Student: The target is the flagellar protein FliL from Rhodobacterales: MILAPAATIAHAHETSVLPDIAFVPLEPVTITLGEVAANIHLRFTAQLEVESARKDEVTLLVPRILDVLNGYLRAVEVSELGDPNALVRLRSQMLRRIQIVTGEGRVRDLLVTEFVLN

The starting minibinder is: MIEILDDKIIIEFKGKEYTLERVGDAFVYEHKGGLLAHFERKNHPYSKEETKEQIERQLEYLLKNQ

Predicted complex (target, then binder):
Amino acid sequence: MILAPAATIAHAHETSVLPDIAFVPLEPVTITLGEVAANIHLRFTAQLEVESARKDEVTLLVPRILDVLNGYLRAVEVSELGDPNALVRLRSQMLRRIQIVTGEGRVRDLLVTEFVLN
Amino acid sequence: MIEILDDKIIIEFKGKEYTLERVGDAFVYEHKGGLLAHFERKNHPYSKEETKEQIERQLEYLLKNQ
């Protein structure tokens, strides 16, 4: 007796090139810049773009991320905030510092949703 | 009303028109004693509605303190 059932090739699903994305909101950061008497305030609000699988671990790091951002933004020269070209560089520098703290592969992008100086 | 162009964003807010000029990947509105910046999202652009809401929120904050 010969039993040789035809092998069924399991269909491989086509892999999506777009990863599942999640967002981790950062609470608003308000910073007084320059001399206290100058009373210049920056309001900064953002979200972190992460892979869905990383959302929980990045969320645990938010207090440290906020600390790093606060330290960086407090050190920024007020004249740089009045220069639109420097504003673009600020975003890139903030993202880099976040990625240093969180490690590679956790935070994909920094989505700045409020940036107001007055 | 909001109009998103390559070099600027024009938005009507509370009966007044504001123009944000492009600087790199941001659109900037300067006002005496302040500014706001709307940063683009390159890989997954904000919708027109999302852009409007973000700029309006920032205008509210900017104008309340002026």
């Amino acid at each position: 007796m010969i039993l040789a059932p035809a092998a069924t090739i399991a269909h491989a699903h086509e892999t999506s090139v777009l990863p599942d994305i999640a967002f981790v909101p950062l609470e608003p950061v308000t910073i007084t810049l320059g001399e206290v008497a100058a009373n210049i305030h920056l309001r900064f609000t953002a979200q972190l773009e992460v892979e869905s699988a990383r959302k929980d671990e990045v969320t645990l790091l938010v207090p440290r991320i906020l600390d790093v951002l606060n330290g960086y933004l407090r050190a920024v020269e007020v004249s740089e905030l009045g220069d639109p070209n420097a504003l673009v560089r600020l975003r890139s520098q903030m993202l880099r510092r976040i990625q240093i703290v969180t490690g590679e592969g956790r935070v994909r992008d920094l989505l700045v949703t409020e940036f107001v100086l007055n | 009303m909001i109009e998103i162009l390559d070099d600027k964003i024009i938005i009507e807010f509370k009966g007044k028109e504001y123009t944000l000029e492009r600087v790199g990947d941001a659109f900037v509105y300067e006002h005496k004693g302040g500014l706001l910046a709307h940063f683009e999202r390159k890989n997954h652009p904000y919708s027109k509605e999302e852009t409007k809401e973000q700029i309006e929120r920032q205008l509210e904050y900017l104008l309340k303190n002026q």

Tutor: All structures and effects here are computed rather than measured, so real binding may differ.

Student: With that design as the template, what is the expected affinity change for p.Ala37Asp/p.Tyr61Arg?

Tutor: A large decrease. Binder Ala37 pairs backbones with target Phe115 and rests against it, while Tyr61 lies on target Arg43 and Val116. The variant cannot be placed reliably. Burying aspartate beside Phe115 may be costly, though neither change is isolated.

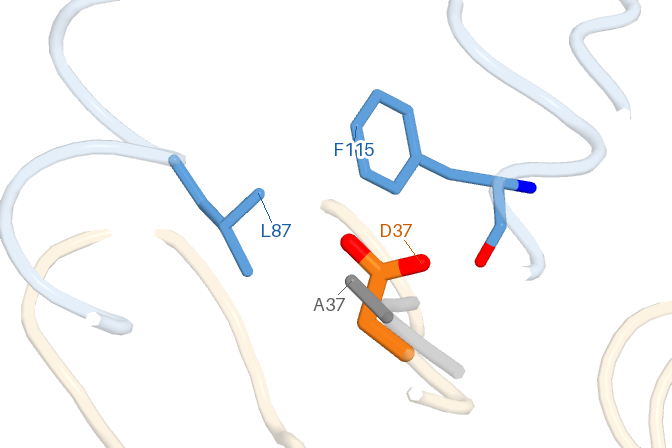
p.Ala37Asp overlaid on the template's pose near target Leu87 and Phe115, with the old side chain gray, the new orange and target residues blue. Each close-up shows one of several predicted models, with close polar atoms joined by dashes; the text counts only contacts that most of the models share.

Student: Would p.Gly34Glu/p.Leu62Glu outcompete the template for FliL?

Tutor: No, it is predicted to lose badly. Binder Gly34 grazes target Leu117 and Asn118, and Leu62 covers target Val116. No dependable arrangement emerges with the glutamates, perhaps because charges suit this largely hydrophobic stretch poorly.

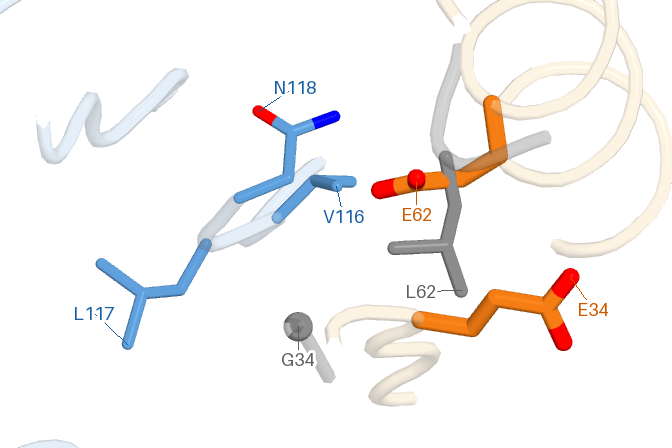
p.Gly34Glu/p.Leu62Glu overlaid on the template's pose near target Val116, Leu117 and Asn118.

Student: Assess whether p.Leu35Met/p.His38Phe damages binding.

Tutor: It doesn't; predicted binding improves, and both changes enter the template. Binder Met35 keeps leucine's backbone hydrogen bond and packing with target Leu117, and also reaches target Leu87 and Phe115. Neither residue at binder position 38 makes lasting contact, so the longer, flexible methionine is the likelier contributor.

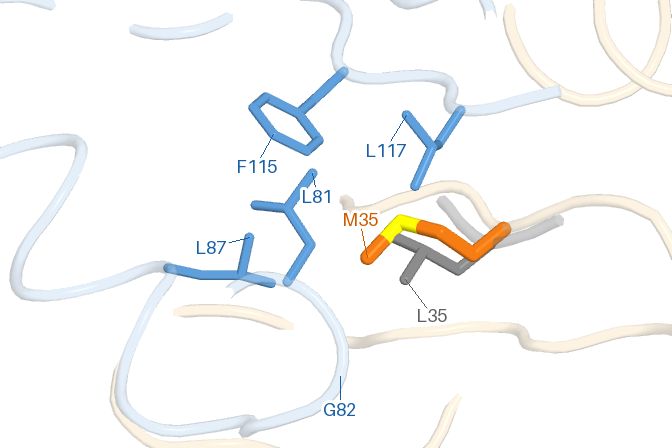
p.Leu35Met among target Leu87, Phe115 and Leu117.

Student: I'm curious whether p.Gly33Ala/p.Tyr61Arg holds FliL more firmly than the template does.

Tutor: No, about as firmly in the model, so the template stays. Binder position 33 remains peripheral. Arg61 preserves tyrosine's packing and forms a salt bridge with target Glu114, but approaches the positive target Arg43. Attraction and repulsion may cancel.

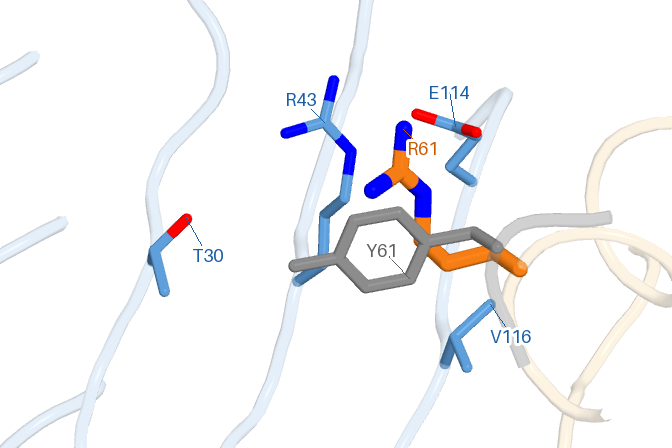
p.Tyr61Arg beside target Arg43, Glu114 and Val116.

Student: Is p.Gln58Tyr/p.Tyr61Asn deleterious to binding?

Tutor: Yes, severely so in the prediction. Binder Gln58 lies against target Glu114 and Val116 and hydrogen-bonds to the backbone of target Phe115. Tyrosine may not fit there, and the short Asn61 may cover less surface, but the variant's placement is too uncertain to tell.

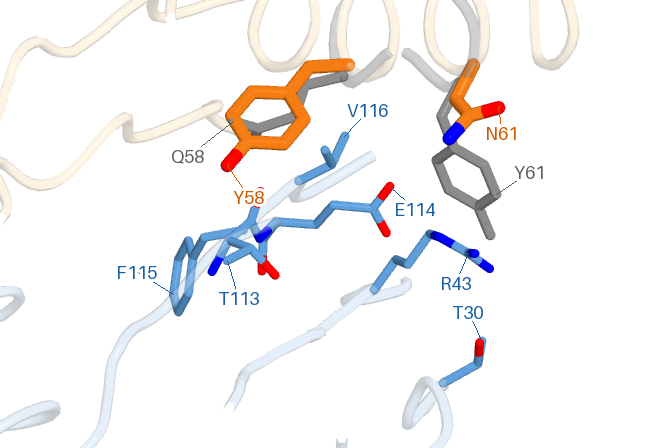
p.Gln58Tyr/p.Tyr61Asn overlaid on the template's pose near target Arg43, Glu114, Phe115 and Val116.

Student: How is affinity expected to shift with p.Tyr61Phe/p.Leu62Ala?

Tutor: It decreases. Binder Phe61 retains the ring's contacts and adds target Asn118, while binder Leu36 gains target Val116. However, Ala62 gives up leucine's packing against both those residues and its backbone hydrogen bond to Asn118. That loss probably outweighs the gains.

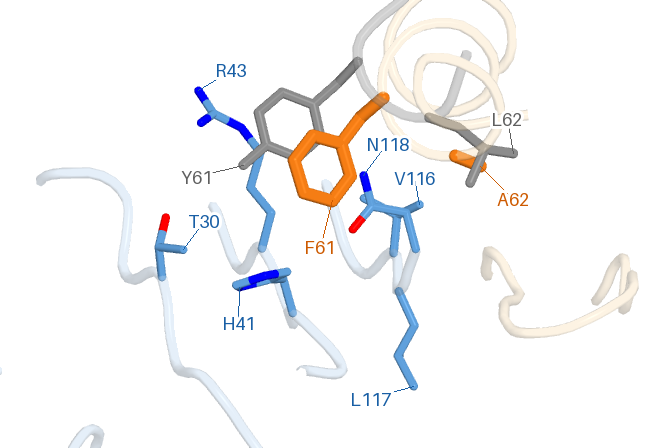
p.Tyr61Phe/p.Leu62Ala beside target Arg43, Val116 and Asn118.

Student: Would p.Gln54Arg/p.Arg57Ser outcompete the template?

Tutor: No, the model suggests it would lose. Binder Arg54 keeps glutamine's contact with target Thr113 and adds a hydrogen bond to its backbone, and binder His44 meets target Phe23. But Ser57 cannot replace arginine's salt bridge to target Glu114, plausibly the greater effect.

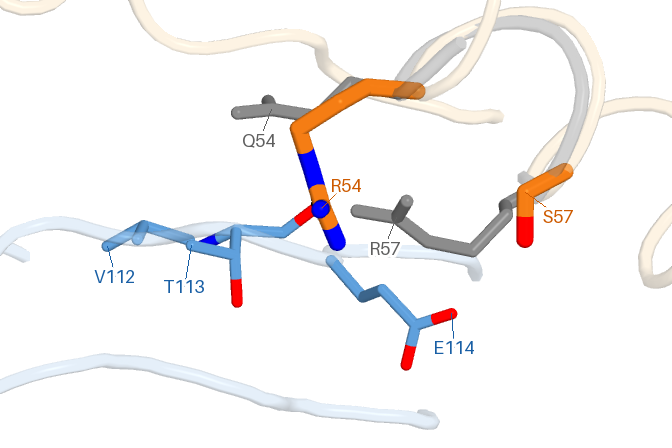
p.Gln54Arg/p.Arg57Ser near target Val112, Thr113 and Glu114.

Student: Assess whether p.Gln54Glu/p.Tyr61Glu damages binding.

Tutor: It doesn't; predicted binding is stable, and the template stays. Binder Glu61 keeps tyrosine's packing and mirrors the arginine case, pairing with target Arg43 while facing the like charge of target Glu114. Binder Glu54 mostly releases target Thr113, and Leu62 loses packing with target Asn118. Added contacts from binder Val23, Asp25 and Met35 may compensate.

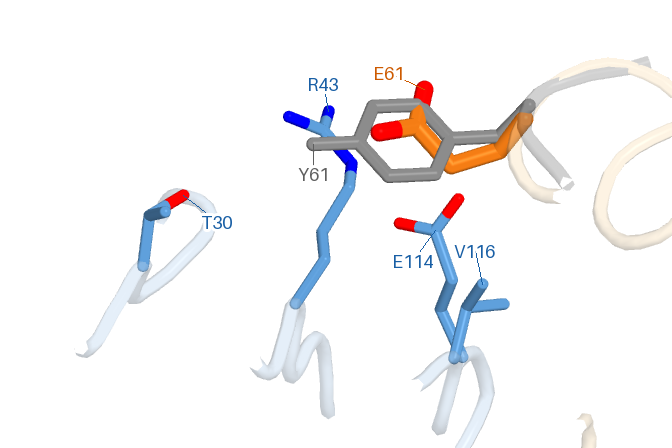
p.Tyr61Glu beside target Arg43, Glu114 and Val116.

Student: I'm curious whether p.Val23Tyr/p.Ala37Val leaves FliL bound more firmly.

Tutor: No, less firmly, by prediction. Binder Tyr23 still meets target Pro84, and Val37 still pairs with target Phe115. Binder Gln58 gains a hydrogen bond to target Thr113, but Met35 loses target Phe115, and Leu62 its hydrogen bond to target Asn118. The extra bulk may unsettle neighbouring contacts.

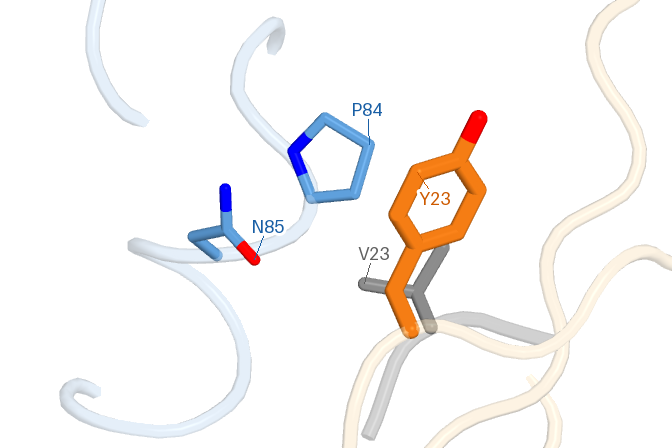
p.Val23Tyr next to target Pro84 and Asn85.

Student: Is p.Val23Ala/p.Phe39Thr deleterious to binding?

Tutor: Yes, the predicted harm is large, with no trustworthy complex. Binder Phe39 nestles among target Leu87, Arg91, Val112 and Phe115, a space that small, polar threonine probably cannot fill. Shortening binder Val23 may also uncover target Pro84.

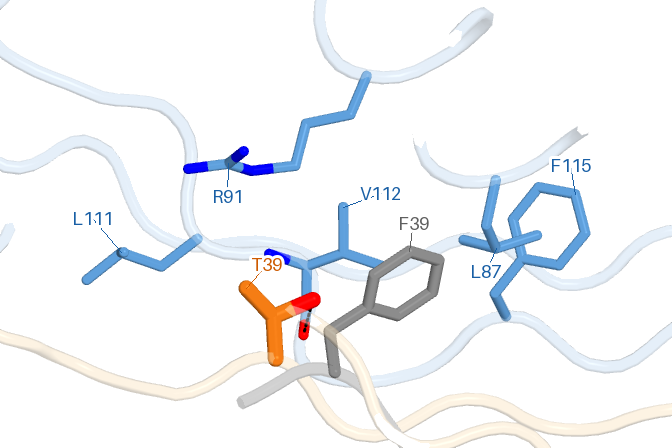
p.Phe39Thr among target Leu87, Arg91, Val112 and Phe115.

Student: What is the expected affinity change for p.Ala37Lys/p.Phe39Met?

Tutor: A large decrease, and the new contacts cannot be read reliably. Binder Lys37 puts a long, charged chain where alanine fits against target Phe115. Met39 stays hydrophobic but lacks the broad ring that occupies the adjoining patch. Either could be responsible.

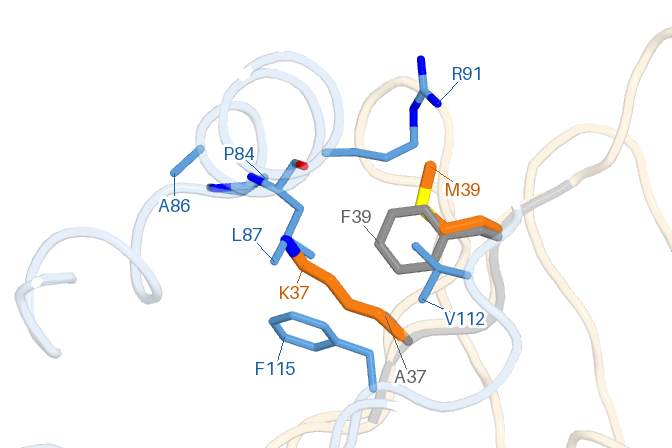
p.Ala37Lys/p.Phe39Met overlaid on the template's pose near target Leu87, Arg91, Val112 and Phe115.

Student: Would p.Val23Ile/p.Asp25Lys outcompete the template?

Tutor: Plausibly not; they are modelled as evenly matched, so the template stays. Binder Ile23 keeps target Pro84 and adds Asn85, while binder Met35 trades packing with target Leu117 for Pro84. Binder position 25 only skims target Val88 either way, which may explain why charge reversal is tolerated.

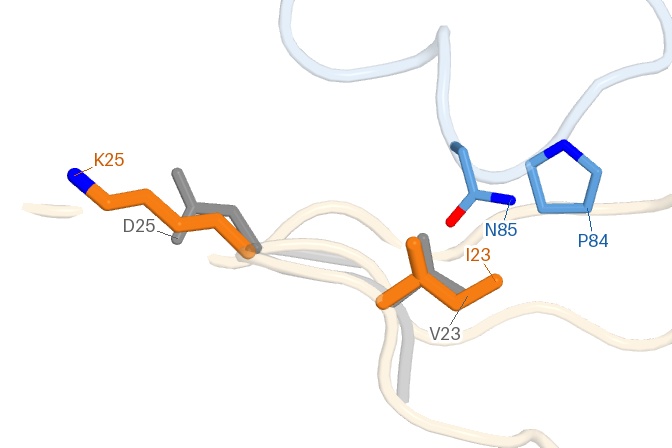
p.Val23Ile/p.Asp25Lys near target Pro84 and Asn85.

Student: Assess whether p.Leu36Glu/p.Gln54Ala damages binding.

Tutor: It does; predicted binding suffers greatly, leaving no convincing arrangement. Binder Leu36 only brushes target Phe115 and Val116, so direct contacts explain little, though a charge might disturb this pairing strand. Binder Ala54 probably loses target Thr113, but the Glu54 variant tolerates weakening that contact.

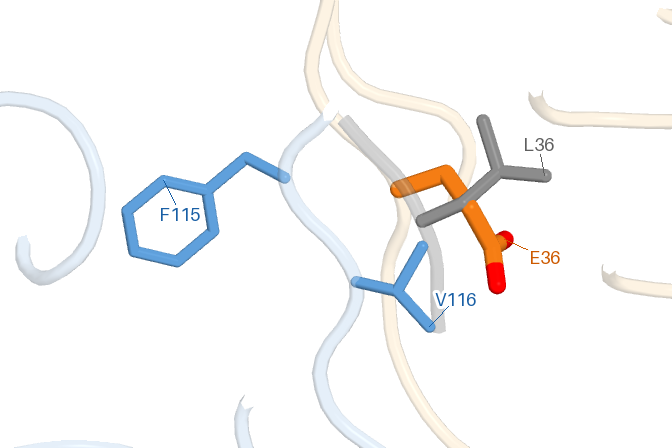
p.Leu36Glu beside target Phe115 and Val116.

Student: I'm curious whether p.Asn43Gln/p.Gln54Val grips FliL more firmly than the template.

Tutor: No, far less firmly in the model, which finds no reliable placement. Binder Asn43 hardly reaches target Glu49, and Gln54 leans on target Thr113. These contacts don't explain so large a drop. Valine, branched near the backbone, may suit the binder's helix poorly.

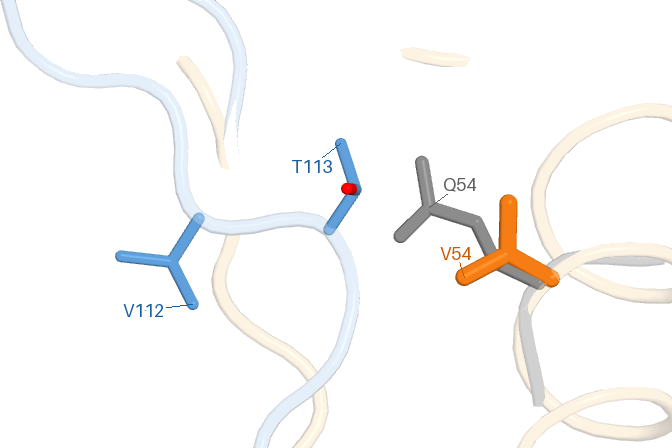
p.Gln54Val overlaid on the template's pose near target Val112 and Thr113.

Student: Is p.Glu30Gln/p.Tyr61Arg deleterious to binding?

Tutor: No, it is predicted to be advantageous, and both changes enter the template. Binder Glu30 has no stable contact, whereas Gln30, whose amide can donate hydrogen bonds, bonds to the backbone of target Gly82 and rests on target Pro84. Binder Arg61 again pairs with target Glu114 near Arg43, while binder Met35 loses packing with target Leu117. Since Arg61 is neutral alongside Ala33, Gln30 probably drives the gain, although it is never tested alone.

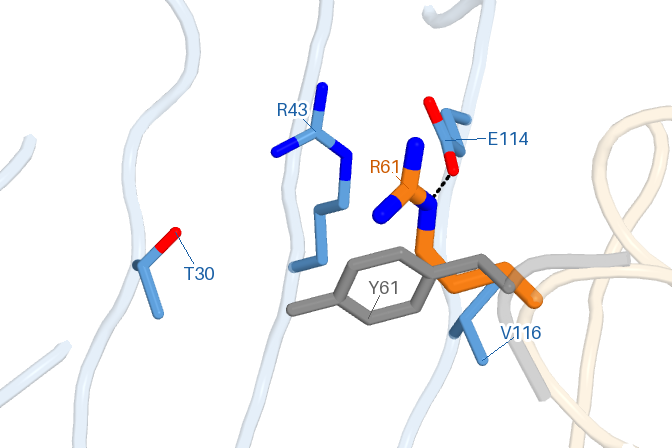
p.Tyr61Arg near target Thr30, Arg43, Glu114 and Val116.

Student: How is affinity expected to shift with p.Gln30Trp/p.Gln58Tyr?

Tutor: It falls steeply, and the complex becomes uncertain. Both binder glutamines hydrogen-bond to the target's backbone, at Gly82 and Phe115 respectively, and bulky rings probably cannot reproduce that geometry. Both variants containing Tyr58 fare badly, which casts suspicion on it without isolating it.

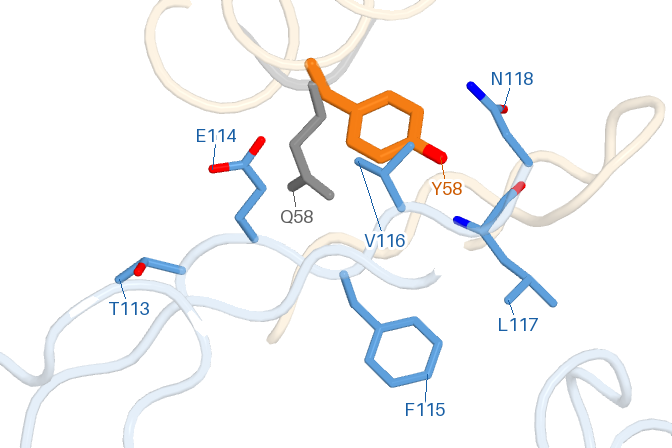
p.Gln58Tyr overlaid on the template's pose near target Glu114, Phe115 and Val116.

Student: Which design is best overall?

Tutor: The one carrying p.Glu30Gln/p.Leu35Met/p.His38Phe/p.Tyr61Arg, predicted to bind far better than the start, with a confidently modelled interface: MIEILDDKIIIEFKGKEYTLERVGDAFVYQHKGGMLAFFERKNHPYSKEETKEQIERQLERLLKNQ

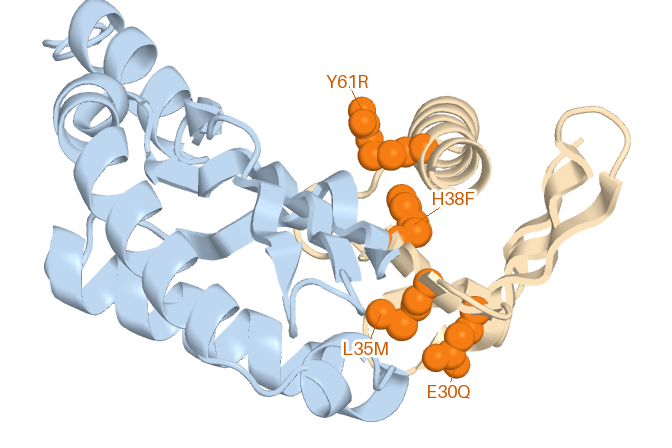
The whole final complex, with FliL pale blue, the binder pale orange and side chains that differ from the start as orange spheres.

Student: What does FliL want from a binder?

Tutor: The predictions favor a binder strand that pairs backbones with target Phe115 and Leu117, carrying flexible, hydrophobic Met35, small Ala37 and aromatic Phe39. They also favor binder Gln30 and Gln58 for hydrogen bonds to the target's backbone, and Leu62 against target Val116.

Binder position 61 appears more permissive: tyrosine, arginine and glutamate all reach target Arg43 and Val116. Valine or isoleucine suits binder position 23, against target Pro84.

Because the changes come in pairs, the warnings are inferences. In the binder, the predictions argue against charge or bulk at 37, rings at 58, shrinking 39, 57 or 62, valine at 54, and acidic residues at 34, 36 or 62.